# Reading an Interface Swap by Swap: A Helical Minibinder on a YpoC-like Domain

Our target is a YpoC-like domain-containing protein from the bacterium Halalkalibacter; the sequence shown may be only one domain of it.

Target sequence: MISSFPFYFDLTEYQTPWLDFESVENKLIRLSEIQLEEVKRLKKRNDQGHLYPKMTLLIALYIDLMFWANGQKVCQLGNGLFTDIEQLTYKPYNCGDRLTFVLENITHFQAIVQLEHLFSEQRKKNAKMKIVKRKK

The binder is a 71-residue helical minibinder, and this is where it begins.

Starting binder sequence: MSREEIMRELEGLTPPEKHAFEVYIEKAAGNERAVEELVELARELKKARTIKEKFSVYDKIFKVMKRVRAQ

The site on the target combines helix and loop. Tyr8, Leu11 and Thr12 lie on one helical stretch, with Tyr52, Thr56 and Ile59 on another. Loops supply Ser4 to Phe7 and Lys73 to Leu77. It is a largely greasy surface with polar edges.

Two binder helices do most of the work. On helix 2, Pro16, Glu17, His19, Ala20, Val23 and Tyr24 run along the target's Ser4, Phe5, Tyr8, Leu11 and Thr12. On helix 4, Ile51, Phe55, Tyr58, Ile61 and Phe62 fill the greasy middle, while Asp59 and Arg69 add polar contacts.

Everything here, the shapes and the rankings alike, is a computed opinion about the interface; nothing has been measured at the bench. Each variant is compared with the best design so far, and only a variant that ranks better replaces it.

## 1. V23T + D59F

The first variant joins a helix 2 swap, V23T, to a helix 4 swap, D59F. It scores far below the starting design in the prediction, so neither swap is kept.

Binder Val23 rests against target Thr12; Thr23 instead hydrogen-bonds to target Tyr8. Asp59's side chain hydrogen-bonds to the backbone of target Leu77, and Phe59 keeps only greasy contact there. Nearby, Phe55 and Tyr58 also lose their hold on Leu77. Losing the polar anchor at 59 may matter, but the pair cannot be separated.

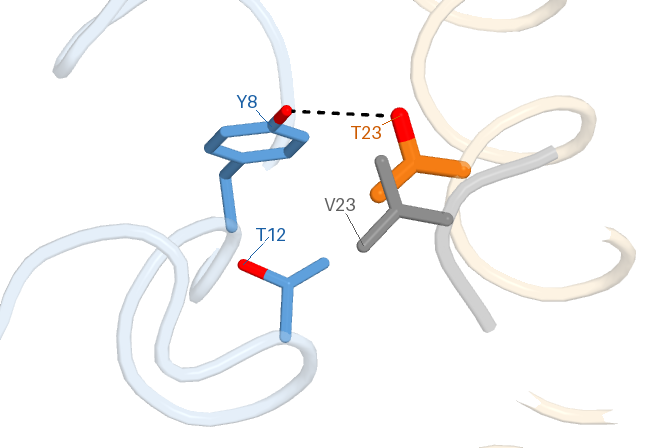
Close-up of V23T, with the old side chain in gray, the new one in orange and target residues Tyr8 and Thr12 in blue. In every panel, a dashed line is a polar contact in that particular model; the discussion ignores those that don't recur across predictions.

## 2. I61P

Next comes I61P, in the middle of binder helix 4. The variant ranks far worse in the prediction, and Ile61 stays.

Ile61 sits against target Leu11, one greasy side chain on another. With Pro61, the modelled complex no longer settles into an arrangement worth trusting, so there are no new contacts to read. Proline fits poorly inside a helix, and the likely problem is damage to the helix that carries much of the interface.

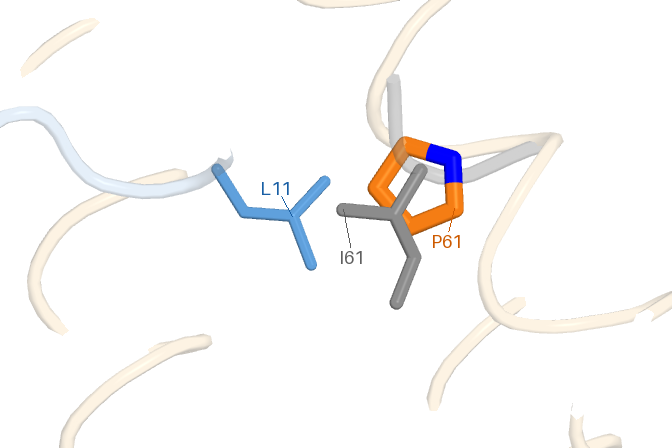
Close-up of I61P beside target residue Leu11.

## 3. K27Q

K27Q changes a residue towards the end of binder helix 2. This variant comes out ahead in the prediction and becomes the best design so far.

Lys27 only grazes target Thr12. Gln27 reaches the same residue with a hydrogen bond from its side chain to the Thr12 backbone. Binder Arg69, over on helix 4, also gains a hydrogen bond to that backbone. A plausible reading is that a neutral polar side chain makes better use of this spot than a loosely placed charge.

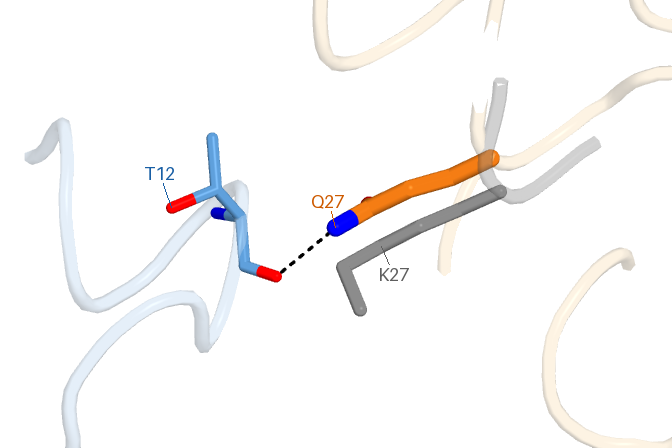
Close-up of K27Q beside target residue Thr12.

## 4. A20V

A20V adds a little bulk on the inner face of binder helix 2. It is expected to reduce affinity, and Ala20 is retained.

Both side chains touch target Phe5 and Tyr8, so the direct contacts look unchanged. The difference appears elsewhere: binder Phe62 loses its contact with target Phe7. Perhaps the larger valine leaves too little room for the helices to sit as they did, though the contact list alone cannot prove it.

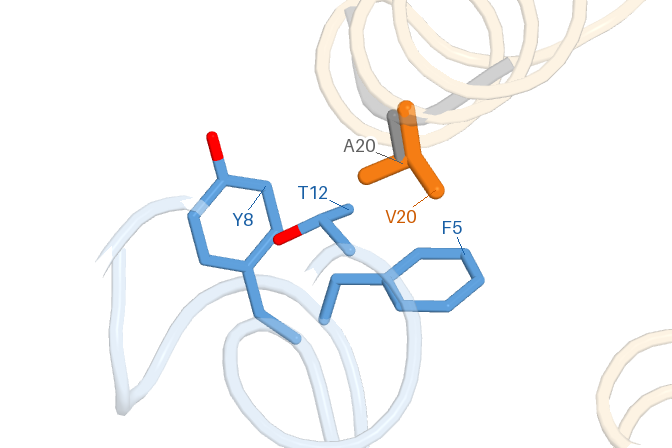
Close-up of A20V with target residues Phe5, Tyr8 and Thr12.

## 5. I51M

With I51M we move to binder helix 4 and swap one greasy side chain for a longer, more flexible one. The variant scores below the best design so far, which carries on unchanged.

Ile51 nestles among target Tyr52, Thr56, Ile59, Leu103 and Ile106, and its backbone hydrogen-bonds to Tyr52. Met51 keeps every one of those contacts, the backbone bond included. The contacts therefore do not explain the drop.

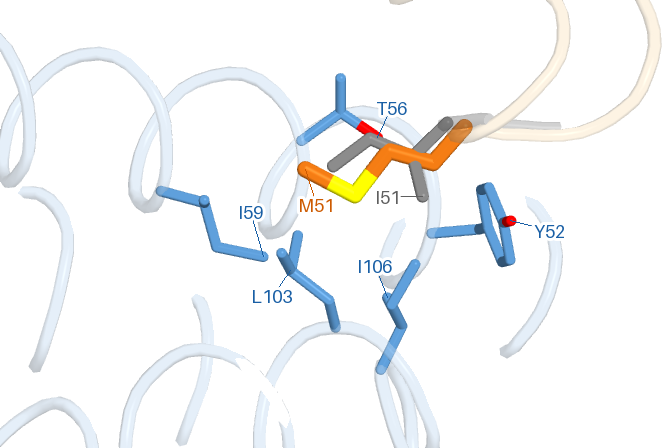
Close-up of I51M with target residues Tyr52, Thr56, Ile59, Leu103 and Ile106.

## 6. M65I + R69D

This variant pairs M65I with R69D, both near the end of binder helix 4. Together they rank worse in the prediction, and both are dropped.

Residue 65 hardly changes: methionine or isoleucine, it only brushes target Leu11. Position 69 changes a great deal. Arg69 forms a salt bridge with target Glu13 and hydrogen-bonds to the backbones of Leu11 and Thr12, despite having target Lys73, another positive charge, close by. Asp69 holds no steady contact. Its negative charge would be expected to repel Glu13, a likely reason for the loss, although the swaps were tested together.

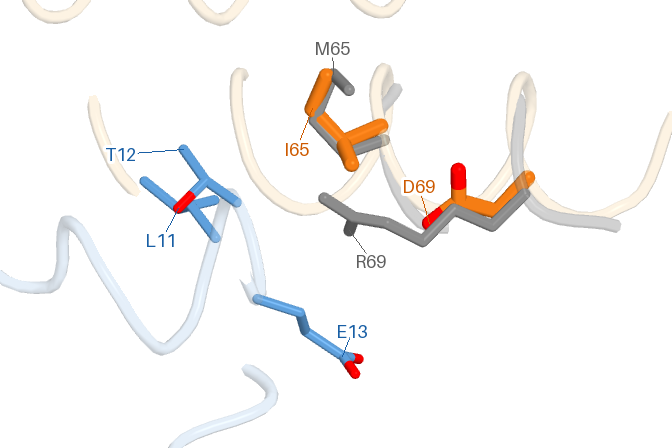
Close-up of M65I and R69D with target residues Leu11, Thr12 and Glu13.

## 7. Q27I + L45Q

Here Q27I, on helix 2, arrives with L45Q, on helix 3. The pair is expected to enhance affinity, and both swaps go into the best design so far.

Ile27 gives up the hydrogen bond to target Thr12's backbone and instead makes greasy contact with Thr12 and Tyr14. Leu45 rests on target Phe5, whereas Gln45 only skims it. Elsewhere, binder Phe21 gains Phe5 and binder Phe55 gains Ile63. From this variant alone, we cannot say which swap earns the improvement.

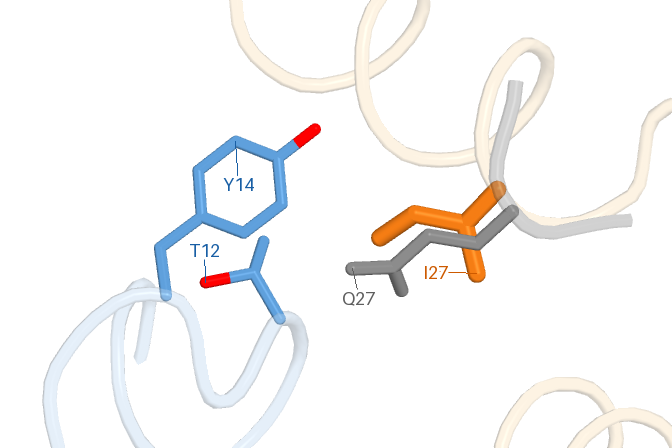
Close-up of Q27I with target residues Thr12 and Tyr14.

## 8. A20V

A20V returns, now on the updated background. Once more it comes out behind in the prediction, and alanine keeps its place.

Val20 still touches target Phe5 and Tyr8, just as Ala20 does. Around it, binder Phe21 and Tyr24 let go of Phe5, and binder Phe55 lets go of Ile63. The same swap has now fallen short on two backgrounds, which strengthens the inference that extra bulk here disturbs its surroundings.

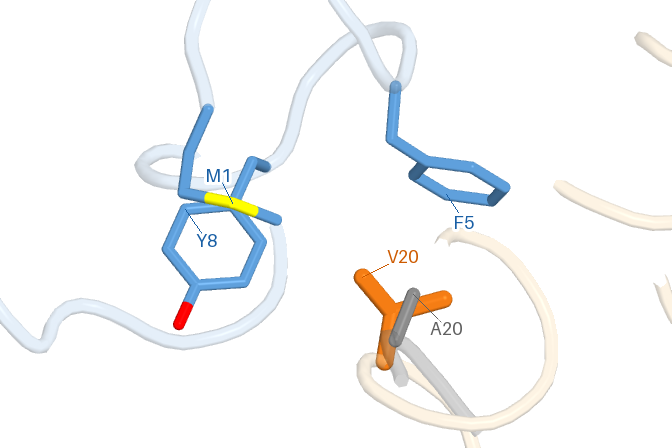
Close-up of A20V with target residues Met1, Phe5 and Tyr8.

## 9. P16E

P16E places a negative charge near the start of binder helix 2. The prediction sees no real difference, so the best design so far keeps Pro16.

Either residue rests against target Ser4. The variant also shows binder Phe62 touching Gln76 and binder Met65 touching Leu11, yet these additions bring no visible gain in rank. Ser4 is small and polar, and this edge seems to accept either side chain.

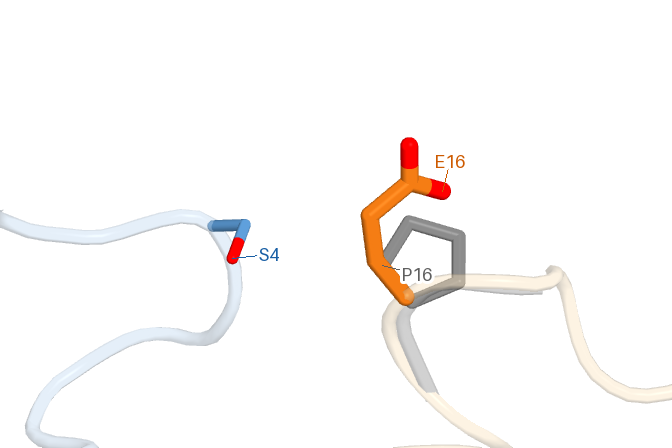
Close-up of P16E beside target residue Ser4.

## 10. I27Q

I27Q restores glutamine at position 27 while leaving Gln45 in place. It ranks level with the best design so far, which keeps Ile27.

Gln27 recovers its hydrogen bond to the Thr12 backbone and gives up the greasy contact with Thr12 and Tyr14. Several contacts shift elsewhere, including the loss of binder Phe21 and Tyr24 from target Phe5.

This variant is also informative about the earlier pair: it amounts to L45Q alone on the previous best. Since it matches the paired design, most of that predicted gain appears to come from L45Q.

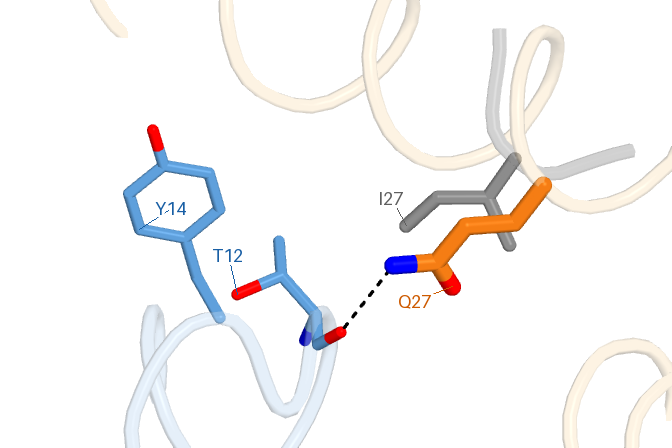
Close-up of I27Q with target residues Thr12 and Tyr14.

## 11. A20F

A20F puts a large aromatic ring where the small alanine sits. The variant scores far below the best design so far, and Ala20 remains.

Phe20 actually touches more of the target: Ser4 and Pro6 as well as Phe5 and Tyr8. But its neighbors move. Pro16 trades Ser4 for Phe5, while Glu17 and Phe21 lose Phe5. As with valine, size is the likely trouble, and here there is much more of it.

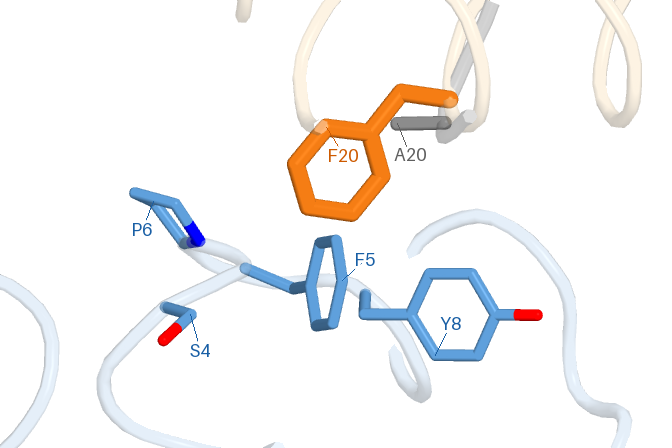
Close-up of A20F with target residues Ser4, Phe5, Pro6 and Tyr8.

## 12. Q45E

Q45E replaces a neutral polar side chain on helix 3 with a charged one of similar size. The outcome is a tie in the prediction, and Gln45 stays.

Both side chains just graze target Phe5. Binder Lys66 picks up contact with Cys75, including a hydrogen bond to its backbone, and Phe62 touches Gln76, but the ranking does not move. With so little contact at 45, the added charge probably has little to act on.

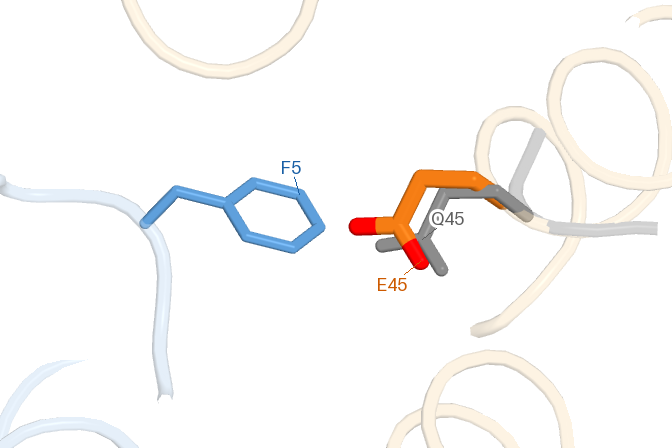
Close-up of Q45E beside target residue Phe5.

## 13. I27K + F62L

This variant combines I27K on helix 2 with F62L on helix 4. Its predicted rank is about the same, so neither swap is adopted.

Lys27 merely brushes target Thr12 and Glu13. Leu62 keeps Leu11, Cys75 and Leu77 and adds Gln76, but loses Phe7, Asp10 and Val74. Binder Tyr58 gains Leu11, while Phe21 and Tyr24 lose Phe5. Leucine is smaller than phenylalanine but still greasy, which may soften the change; the pairing hides each swap's own effect.

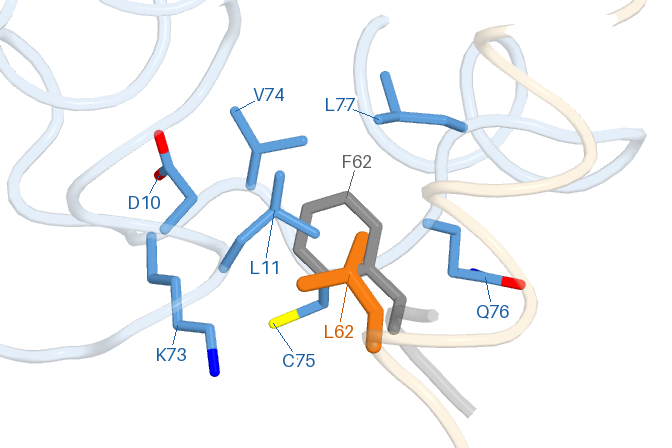
Close-up of F62L with target residues Asp10, Leu11, Lys73, Val74, Cys75, Gln76 and Leu77.

## 14. M65Q

M65Q makes a greasy residue near the end of helix 4 polar. It is expected to reduce affinity, and Met65 is kept.

Neither side chain does more than brush target Leu11. The visible losses are indirect: Arg69 no longer hydrogen-bonds to the Leu11 backbone, and Phe21 leaves Phe5. A polar side chain may simply suit the neighborhood of greasy Leu11 less well.

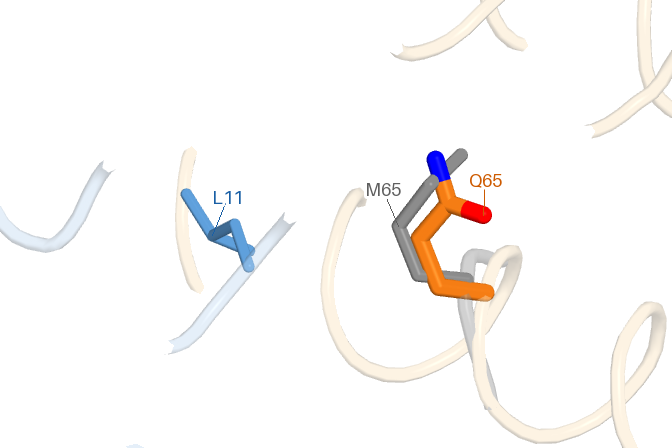
Close-up of M65Q beside target residue Leu11.

## 15. F62M + R69M

F62M and R69M put two methionines on binder helix 4. The variant ranks worse in the prediction, and the original pair stays.

Met62 holds most of Phe62's contacts, losing Asp10 and gaining Gln76. Met69 still touches target Thr12 and Glu13, but without the salt bridge or the backbone hydrogen bonds. An uncharged side chain cannot pair with Glu13's charge, so that loss is a reasonable suspect, though not an isolated one.

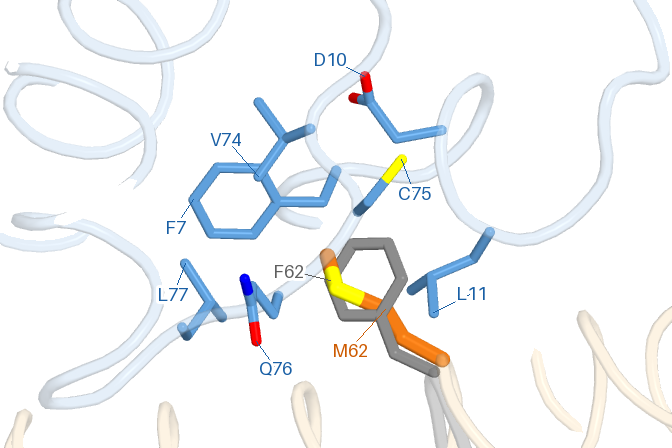
Close-up of F62M with target residues Phe7, Asp10, Leu11, Val74, Cys75, Gln76 and Leu77.

## 16. Y24L

Y24L trims an aromatic side chain on helix 2 to a smaller aliphatic one. This variant scores above the best design so far and takes its place.

Tyr24 spans target Phe5, Leu11 and Thr12. Leu24 gives up Phe5 but keeps the other two. Binder Phe21 also loses Phe5, while Phe62 gains Gln76. Fewer contacts, then, but a better rank: a compact greasy side chain may suit Leu11 and Thr12 better than a bulky ring with a polar tip.

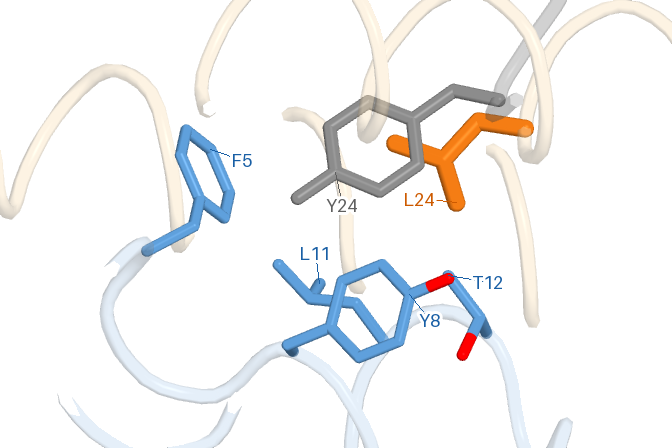
Close-up of Y24L with target residues Phe5, Tyr8, Leu11 and Thr12.

## 17. F55W + F62N

F55W enlarges one helix 4 aromatic while F62N replaces another with a small polar side chain. Together they come out behind in the prediction, and neither is carried forward.

Trp55 spreads further, adding target Ile59, Leu81 and Leu103. Asn62 gains a hydrogen bond to the Cys75 backbone but loses Phe62's broad greasy contact. Leu24 also loses Leu11, and Ile51 loses its contact with Tyr52. The lost greasy contact at 62 may outweigh what tryptophan adds, but the swaps are not separated.

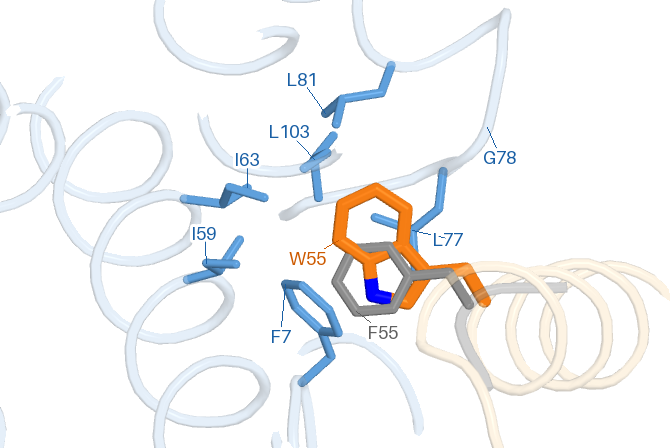
Close-up of F55W with target residues Phe7, Ile59, Ile63, Leu77, Gly78, Leu81 and Leu103.

## Where the design ends up

The overall best is the Y24L variant, which also carries K27I and L45Q relative to the start. It ranks far better than the starting design in the prediction, and its modelled interface is confident.

Final binder sequence: MSREEIMRELEGLTPPEKHAFEVLIEIAAGNERAVEELVELAREQKKARTIKEKFSVYDKIFKVMKRVRAQ

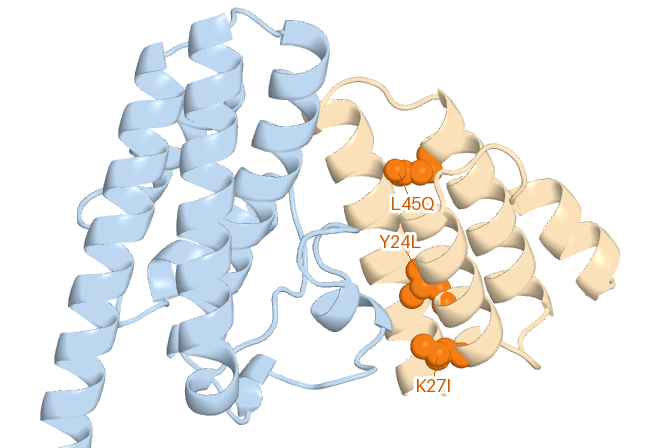
The whole final complex, with the target in pale blue, the binder in pale orange and the side chains that differ from the start as orange spheres.

## What this target wants from a binder

The predictions favor a greasy core on helix 4. Ile51 serves the pocket around target Tyr52 and Leu103, and even methionine ranks worse there. Ile61 faces Leu11, where proline is the thing to avoid. Phe55 and Phe62 cover Phe7 and Leu77; at 62, greasy replacements keep more contact than asparagine, though every swap there came with a partner.

Around that core, they favor well-placed polar groups. Asp59 holds the Leu77 backbone and Arg69 pairs with Glu13. Variants lacking either rank worse, but always alongside a second swap. Met65 is better left greasy than made glutamine.

On helix 2, keep position 20 small: valine falls behind twice, and phenylalanine falls far behind. Leucine is favored over tyrosine at 24, against Leu11 and Thr12. Position 27 is more forgiving: glutamine beats lysine in the early background, and isoleucine then matches glutamine. Lysine also holds level later, but only alongside F62L.

At the rim, polar residues look welcome at 45, where glutamine and glutamate rank alike, and position 16 accepts proline or glutamate. The broader lesson is that more contacts do not guarantee a better predicted rank; size and chemistry have to suit the spot.